# Reviewing nanobody swaps against an oomycete glutaredoxin domain

The target is a glutaredoxin domain-containing protein from Oomycota, possibly represented here by just one domain.

Target sequence: MVSAKESVEAQVAAAPVGVYSKTYCPHSTATKMLLTQLGVRYKVVELDQIPDGSEQQHALEQLTEQKTVPNVFVWGKSIGGNADVQDLHKDGKLEPLLKQHGGL

Starting nanobody (119 residues): EVQLVESGGGVVQPGGSLRLSCAASGSDFRIKYSAWYRQAPGKQRELVALILRNGLTASADSVKGRFTISRVNAKDTVYLQMNSLRPEDTALYYCYMLVYQGGSNYRYWGQGTLVTVSS

Here is the predicted structure of the unmutated complex.
């Protein structure tokens, strides 16, 4: 039996860029729109669409100290939510980071 | 309220090495990410390397393999190790940090430290 924490750990290790999201969340949508516009290769976990979504979100909070979506991972490490990703982009740092770590 | 102080610049021969340091000081702040920029005479300021709080880094193509950005356990100091230096690396080097303080993000710059690579 695989715990929610084990699922999160496997998911973030399996892709260069991952986004934990909820389909109804405007901030999650904004993050996905930005990444798609930039041509980023990313995987999405829609927490509202999976049976253990609440448990995975709880595990994300314990692993990252962030309880909200979106929660964006690069090379297995959380870089924050929509505000953090938008700030990195506006500051010219998102694309260099993603290129370095296989998302672009 | 937060002050950044760079050090470690100087004159060095081609092929040499230098290590730049940038120490942040102030009260009740948390660094979200740091970077080094450089500006050569007559050119625009350019990003050299960045490091996030979580340890992820990126470097400009022109310095990849030669420069390494890092930070130590103190968390308020960032370094740039510069190896195999070339004359085109001559520039004023600036420390940059995005800092969370009092509920908001602020951008801070150091005053710059000069690196001269010449024979």

The site combines a strand region, including target Val74, Lys77 and Ile79, with helices running from target Asp84 to His101. Numbering is sequential along each chain and follows no antibody scheme.

All structures and changes in binding are computed predictions, unconfirmed by measurement. Each variant makes swaps in the template, the best binder so far, and is compared with it.

## Lysine 32 to glutamine, leucine 56 to proline

Predicted binding strength for this variant is far lower than for the template. Binder Lys32 in CDR1 forms a salt bridge with target Asp84, while Leu56 in CDR2 rests against target Val74, Lys77 and His101. The variant has no reliable placement, and either the lost charge or proline's backbone constraint could be responsible.

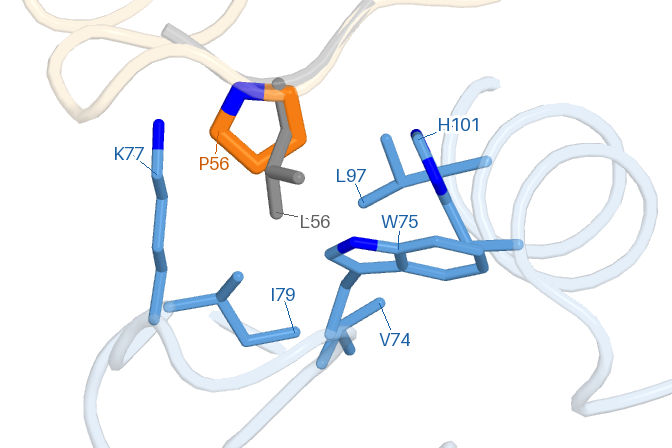
Leucine 56 to proline, overlaid on the template's pose near target Val74, Lys77 and His101, with the old side chain gray, the new orange and the target blue. Each close-up shows one of several predicted models, with close polar atoms joined by dashes; the text goes by what most predictions agree on, which may be fewer bonds.

## Leucine 56 to alanine

With this swap, the binder is predicted to bind much less readily. No convincing complex emerges. Alanine keeps only a methyl group, so leucine's reach toward target Val74 and His101 probably matters in itself.

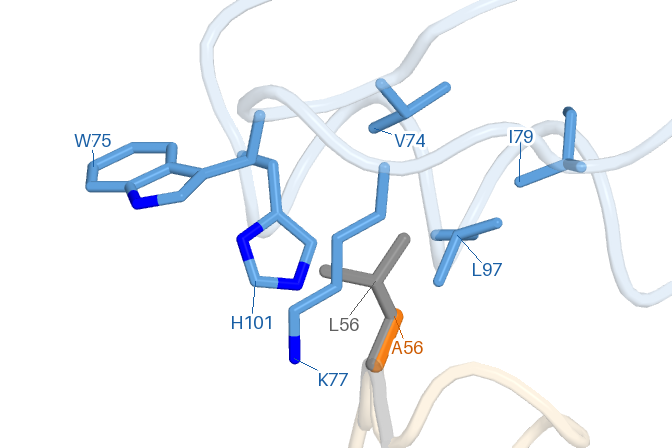
Leucine 56 to alanine, overlaid on the template's pose near target Val74, Leu97 and His101.

## Tyrosine 96 to methionine

Introducing methionine is expected to lower binding. Binder Tyr96 in CDR3 hydrogen-bonds to target Asp91 and lies against both Asp91 and Lys93. Methionine, with neither ring nor hydroxyl, only grazes them, which likely explains the decline.

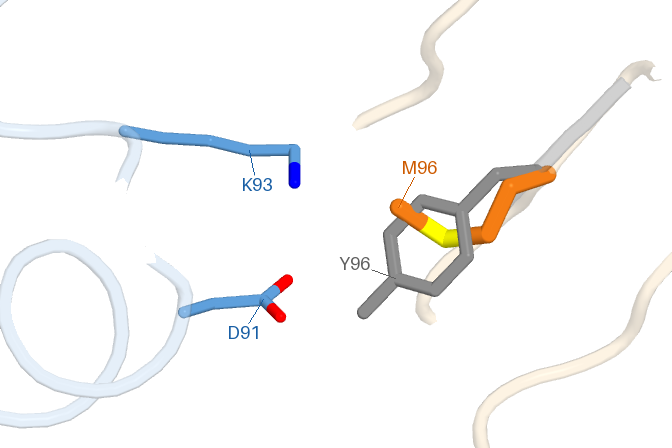
Tyrosine 96 to methionine beside target Asp91 and Lys93.

## Tyrosine 33 to lysine, leucine 56 to glycine

Together these swaps sharply decrease predicted affinity. Binder Tyr33 in CDR1 covers target Leu88, Asp91 and Lys93 and hydrogen-bonds to Asp91. The variant cannot be placed confidently. Removing the Leu56 side chain might suffice for that, leaving lysine's effect unknown.

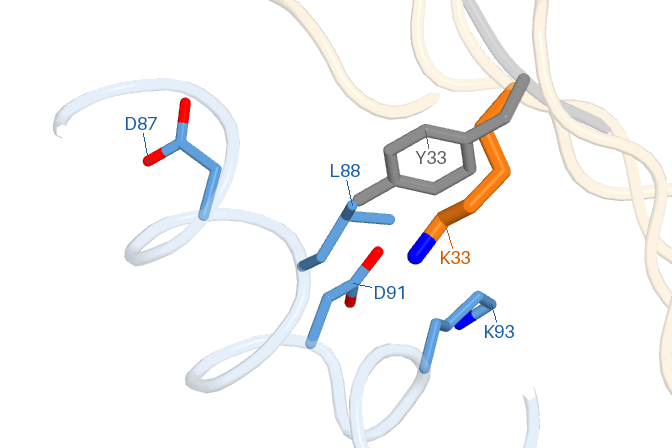
Tyrosine 33 to lysine, overlaid on the template's pose near target Leu88, Asp91 and Lys93.

## Tyrosine 33 to isoleucine, tyrosine 96 to arginine

With both swaps, the complex is predicted to form less readily. Binder Ile33 retains only the contact with target Lys93. Arg96 makes a salt bridge with target Asp91 but also brings positive charge close to Lys93, against which binder Tyr37 no longer packs. The new bridge apparently cannot offset the combined costs.

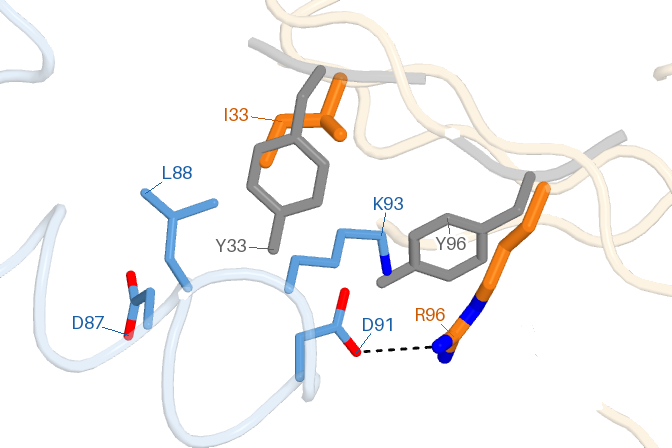
Tyrosine 33 to isoleucine and tyrosine 96 to arginine near target Leu88, Asp91 and Lys93.

## Leucine 52 to tryptophan, asparagine 54 to tryptophan

When these swaps are applied, modelled binding weakens greatly. In CDR2, Leu52 nestles against target Ile79 and Leu97, while Asn54 touches target Lys77 and hydrogen-bonds with Lys77 and Ser78 through backbone atoms. No dependable pose remains, perhaps because one or both large rings crowd the strand.

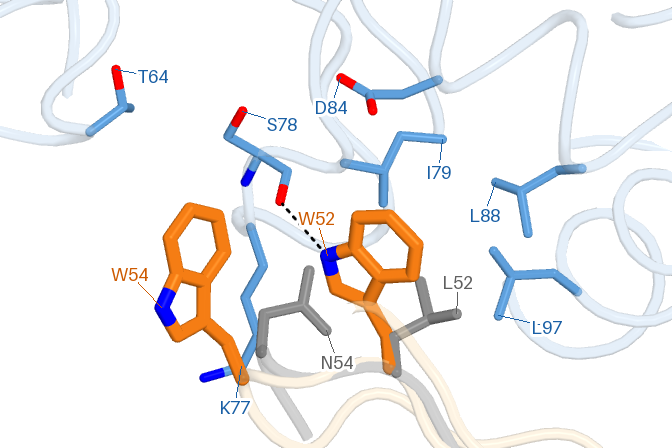
Leucine 52 and asparagine 54 to tryptophan near target Lys77, Ser78, Ile79 and Leu97.

## Glycine 55 to arginine, serine 59 to aspartate

Predicted binding strength seems about level with the template, which stays unchanged. Before and after, CDR2 position 55 only brushes target Lys77, and position 59 target Gln100. Such peripheral side chains can presumably keep their charges in water.

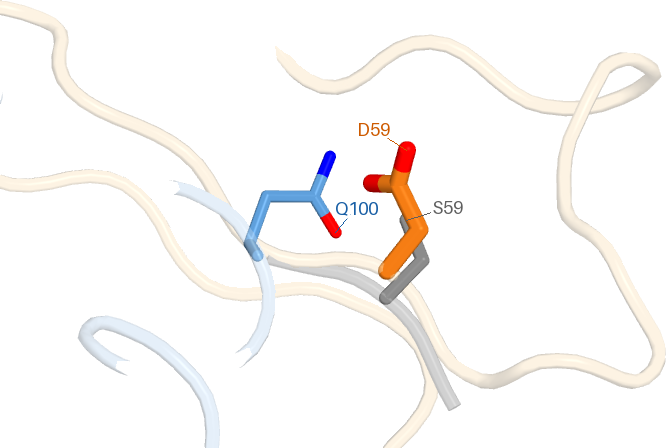
Serine 59 to aspartate beside target Gln100.

## Arginine 107 to glutamate

The binder is now predicted to bind far less readily. Its CDR3 Arg107 forms a salt bridge with target Asp91, whereas the glutamate variant yields no trustworthy complex. Reversing the charge probably turns attraction into repulsion.

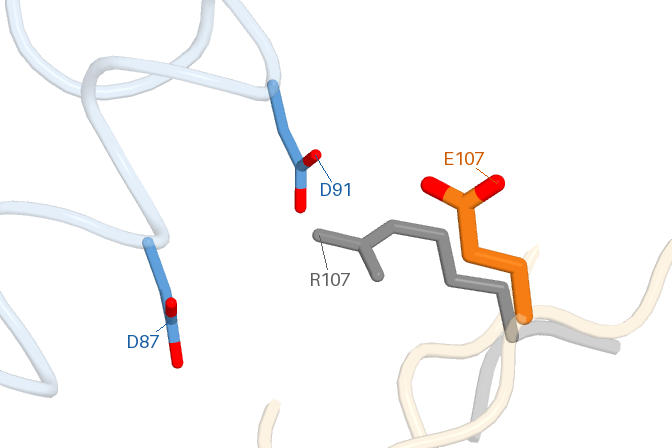
Arginine 107 to glutamate near target Asp87 and Asp91.

## Alanine 35 to arginine

Introducing arginine is expected to lower binding severely. Binder Ala35 in CDR1 just reaches target Lys93, and the variant's placement is uncertain. A long, positive side chain may lack room here or repel that lysine.

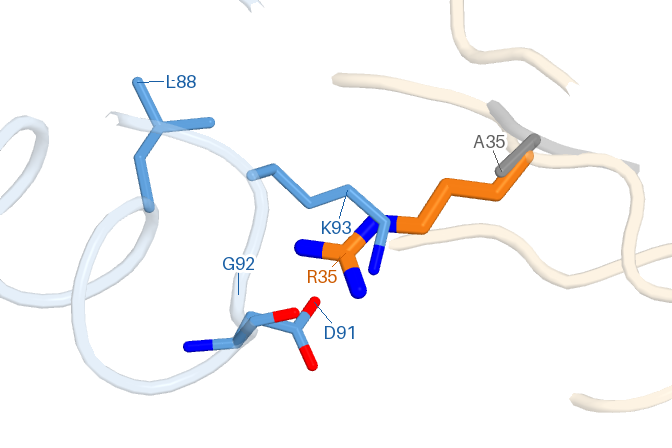
Alanine 35 to arginine, overlaid on the template's pose near target Asp91 and Lys93.

## Alanine 35 to proline, tyrosine 96 to phenylalanine

This pair decreases predicted affinity. Binder Pro35 sits against target Lys93, but Phe96 loses the hydrogen bond to target Asp91 and scarcely meets it. Elsewhere, binder Tyr33 leaves target Lys93 and Ala58 leaves target Pro96. Binder Tyr33 and Arg107 gain bonds to target Asp87, although Arg107 also nears the like charge of target Lys90. The missing hydroxyl is a plausible cause, but proline may contribute.

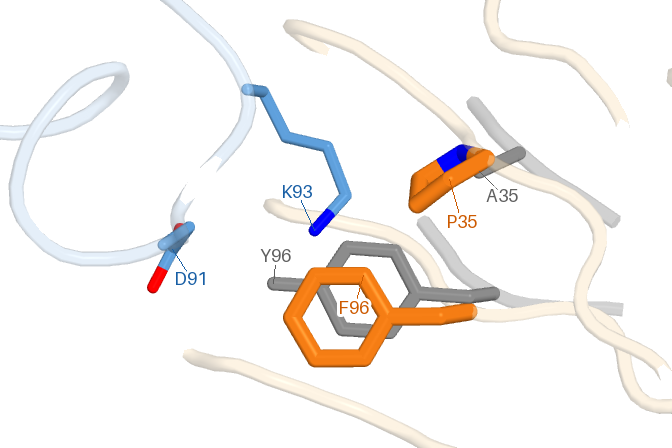
Alanine 35 to proline and tyrosine 96 to phenylalanine beside target Asp91 and Lys93.

## Arginine 107 to lysine

With lysine, the complex is predicted to form more readily, and this variant becomes the template. Both side chains form a salt bridge with target Asp91, so the contacts do not explain the gain. Alongside the glutamate result, this suggests that binder position 107 needs positive charge.

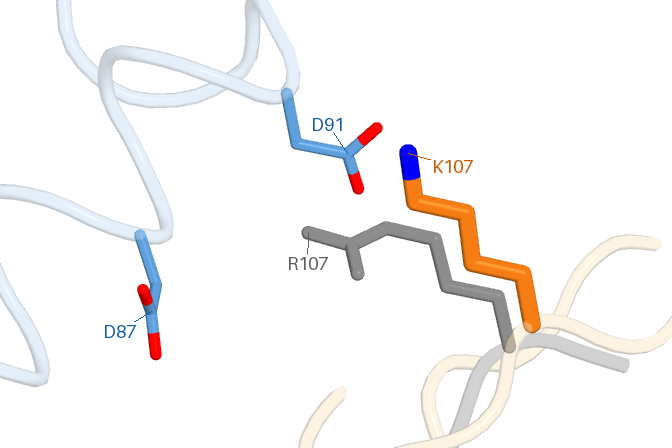
Arginine 107 to lysine near target Asp87 and Asp91.

## Leucine 56 to glutamate, threonine 57 to isoleucine

When these swaps are applied, predicted binding weakens drastically. Binder Thr57 in CDR2 makes a backbone hydrogen bond with target His101, next to the Leu56 contacts. No credible pose is found. Placing a charge against hydrophobic target Val74 may be costly, though isoleucine's share is unknown.

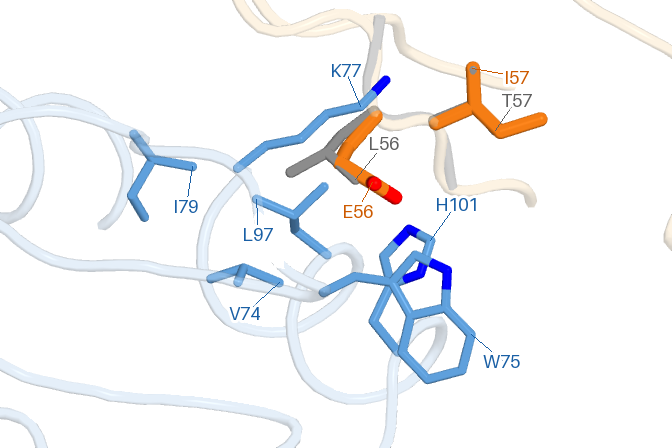
Leucine 56 to glutamate and threonine 57 to isoleucine, overlaid on the template's pose near target Val74 and His101.

## Tyrosine 33 to isoleucine

Predicted binding strength for this variant is far below the template's. Binder Ile33 still touches target Leu88 and Lys93 but loses both packing and hydrogen bonding with Asp91, the likely cost. The same swap fared less badly alongside Arg96, which perhaps compensated at Asp91, although the templates differ.

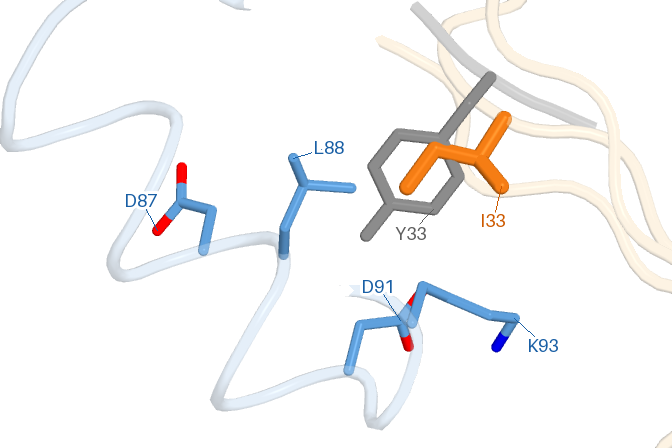
Tyrosine 33 to isoleucine near target Leu88, Asp91 and Lys93.

## Asparagine 54 to valine, threonine 57 to serine

The binder is now predicted to bind more readily, and both swaps join Lys107 in the template. Val54 keeps the packing and backbone hydrogen bond with target Lys77 but drops the bond to Ser78. Ser57 preserves the backbone bond with target His101.

Binder Ser59 gains a backbone hydrogen bond with target Gln100, and Asn105 recovers its starting hydrogen bond to target Asp87, while binder Leu47 leaves target Pro96. A subtle reseating may explain the gain, which cannot be assigned to either swap alone.

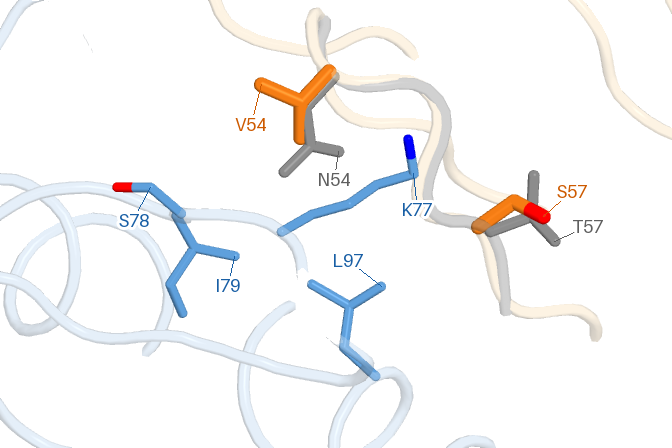
Asparagine 54 to valine and threonine 57 to serine near target Lys77, Ser78 and Leu97.

## Leucine 50 to glutamine, leucine 56 to glycine

Introducing both is expected to lower binding steeply. In the template's CDR2, Leu50 contacts target Lys93 and Leu97, and Leu56 now contacts target Val74, Leu97 and His101. The variant has no reliable pose. Both swaps remove hydrophobic cover from Leu97, but losing Leu56 could be enough.

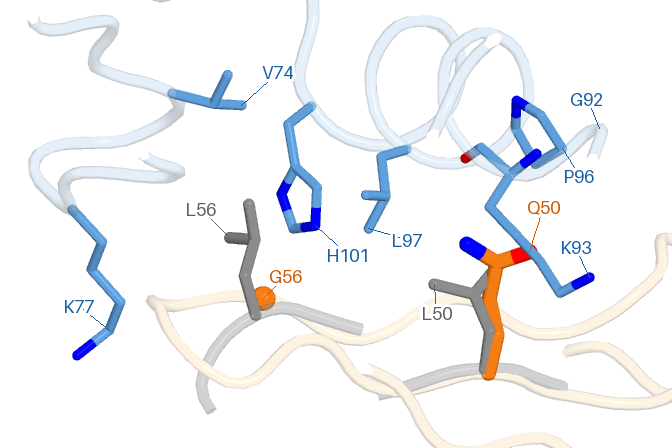
Leucine 50 to glutamine and leucine 56 to glycine, overlaid on the template's pose near target Val74, Lys93, Leu97 and His101.

## Valine 54 to glutamate, asparagine 105 to arginine

These swaps decrease predicted affinity. Binder Glu54 keeps the backbone bond with target Lys77 but stops packing against it. In CDR3, Arg105 replaces a hydrogen bond to target Asp87 with packing there and salt bridges to Asp84 and Asp87. Exposed salt bridges often add little, so the lost packing may outweigh them, though neither swap is tested alone.

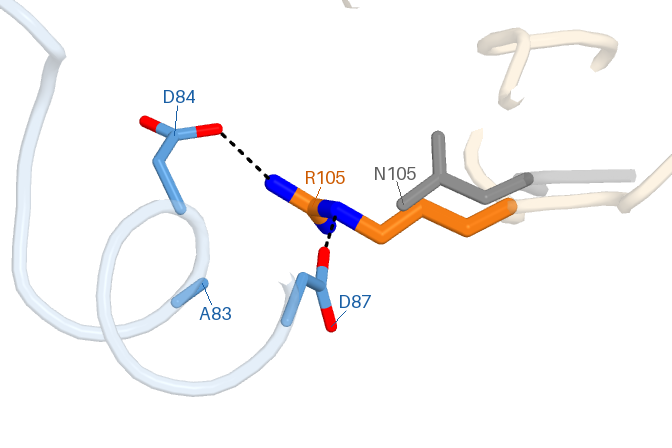
Asparagine 105 to arginine near target Asp84 and Asp87.

## The resulting design

The best design carries arginine 107 to lysine, asparagine 54 to valine and threonine 57 to serine. It is predicted to bind better than the start, with a confidently modelled interface.

Final sequence: EVQLVESGGGVVQPGGSLRLSCAASGSDFRIKYSAWYRQAPGKQRELVALILRVGLSASADSVKGRFTISRVNAKDTVYLQMNSLRPEDTALYYCYMLVYQGGSNYKYWGQGTLVTVSS

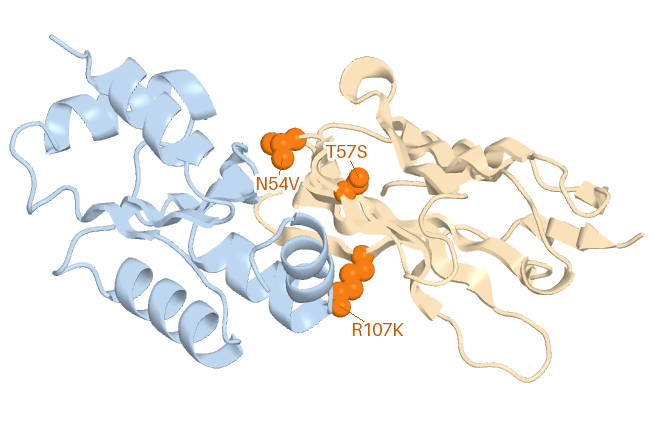
The whole final complex, with the target pale blue, the binder pale orange and the changed side chains as orange spheres.

## What the predictions favor

Around target Asp91 and Lys93, the predictions favor tyrosines at binder positions 33 and 96, supplying rings and hydroxyls, and a positive residue at 107, preferably lysine. Binder Lys32, Tyr37 and Asn105 add polar contacts, though their individual value is untested.

The patch around target Val74, Ile79 and Leu97 appears to want medium-sized hydrophobic side chains: leucine at binder position 56 and probably at 50 and 52. Val54 and Ser57 suit the loop as a pair, preserving its backbone hydrogen bonds, while 55 and 59 tolerate the charged pair tried.

The predictions argue against shrinking binder Leu56, replacing Tyr33 or Tyr96, and placing glutamate at 107, arginine at 35 or paired tryptophans at 52 and 54. Variants that gain salt bridges while losing existing packing also fare worse.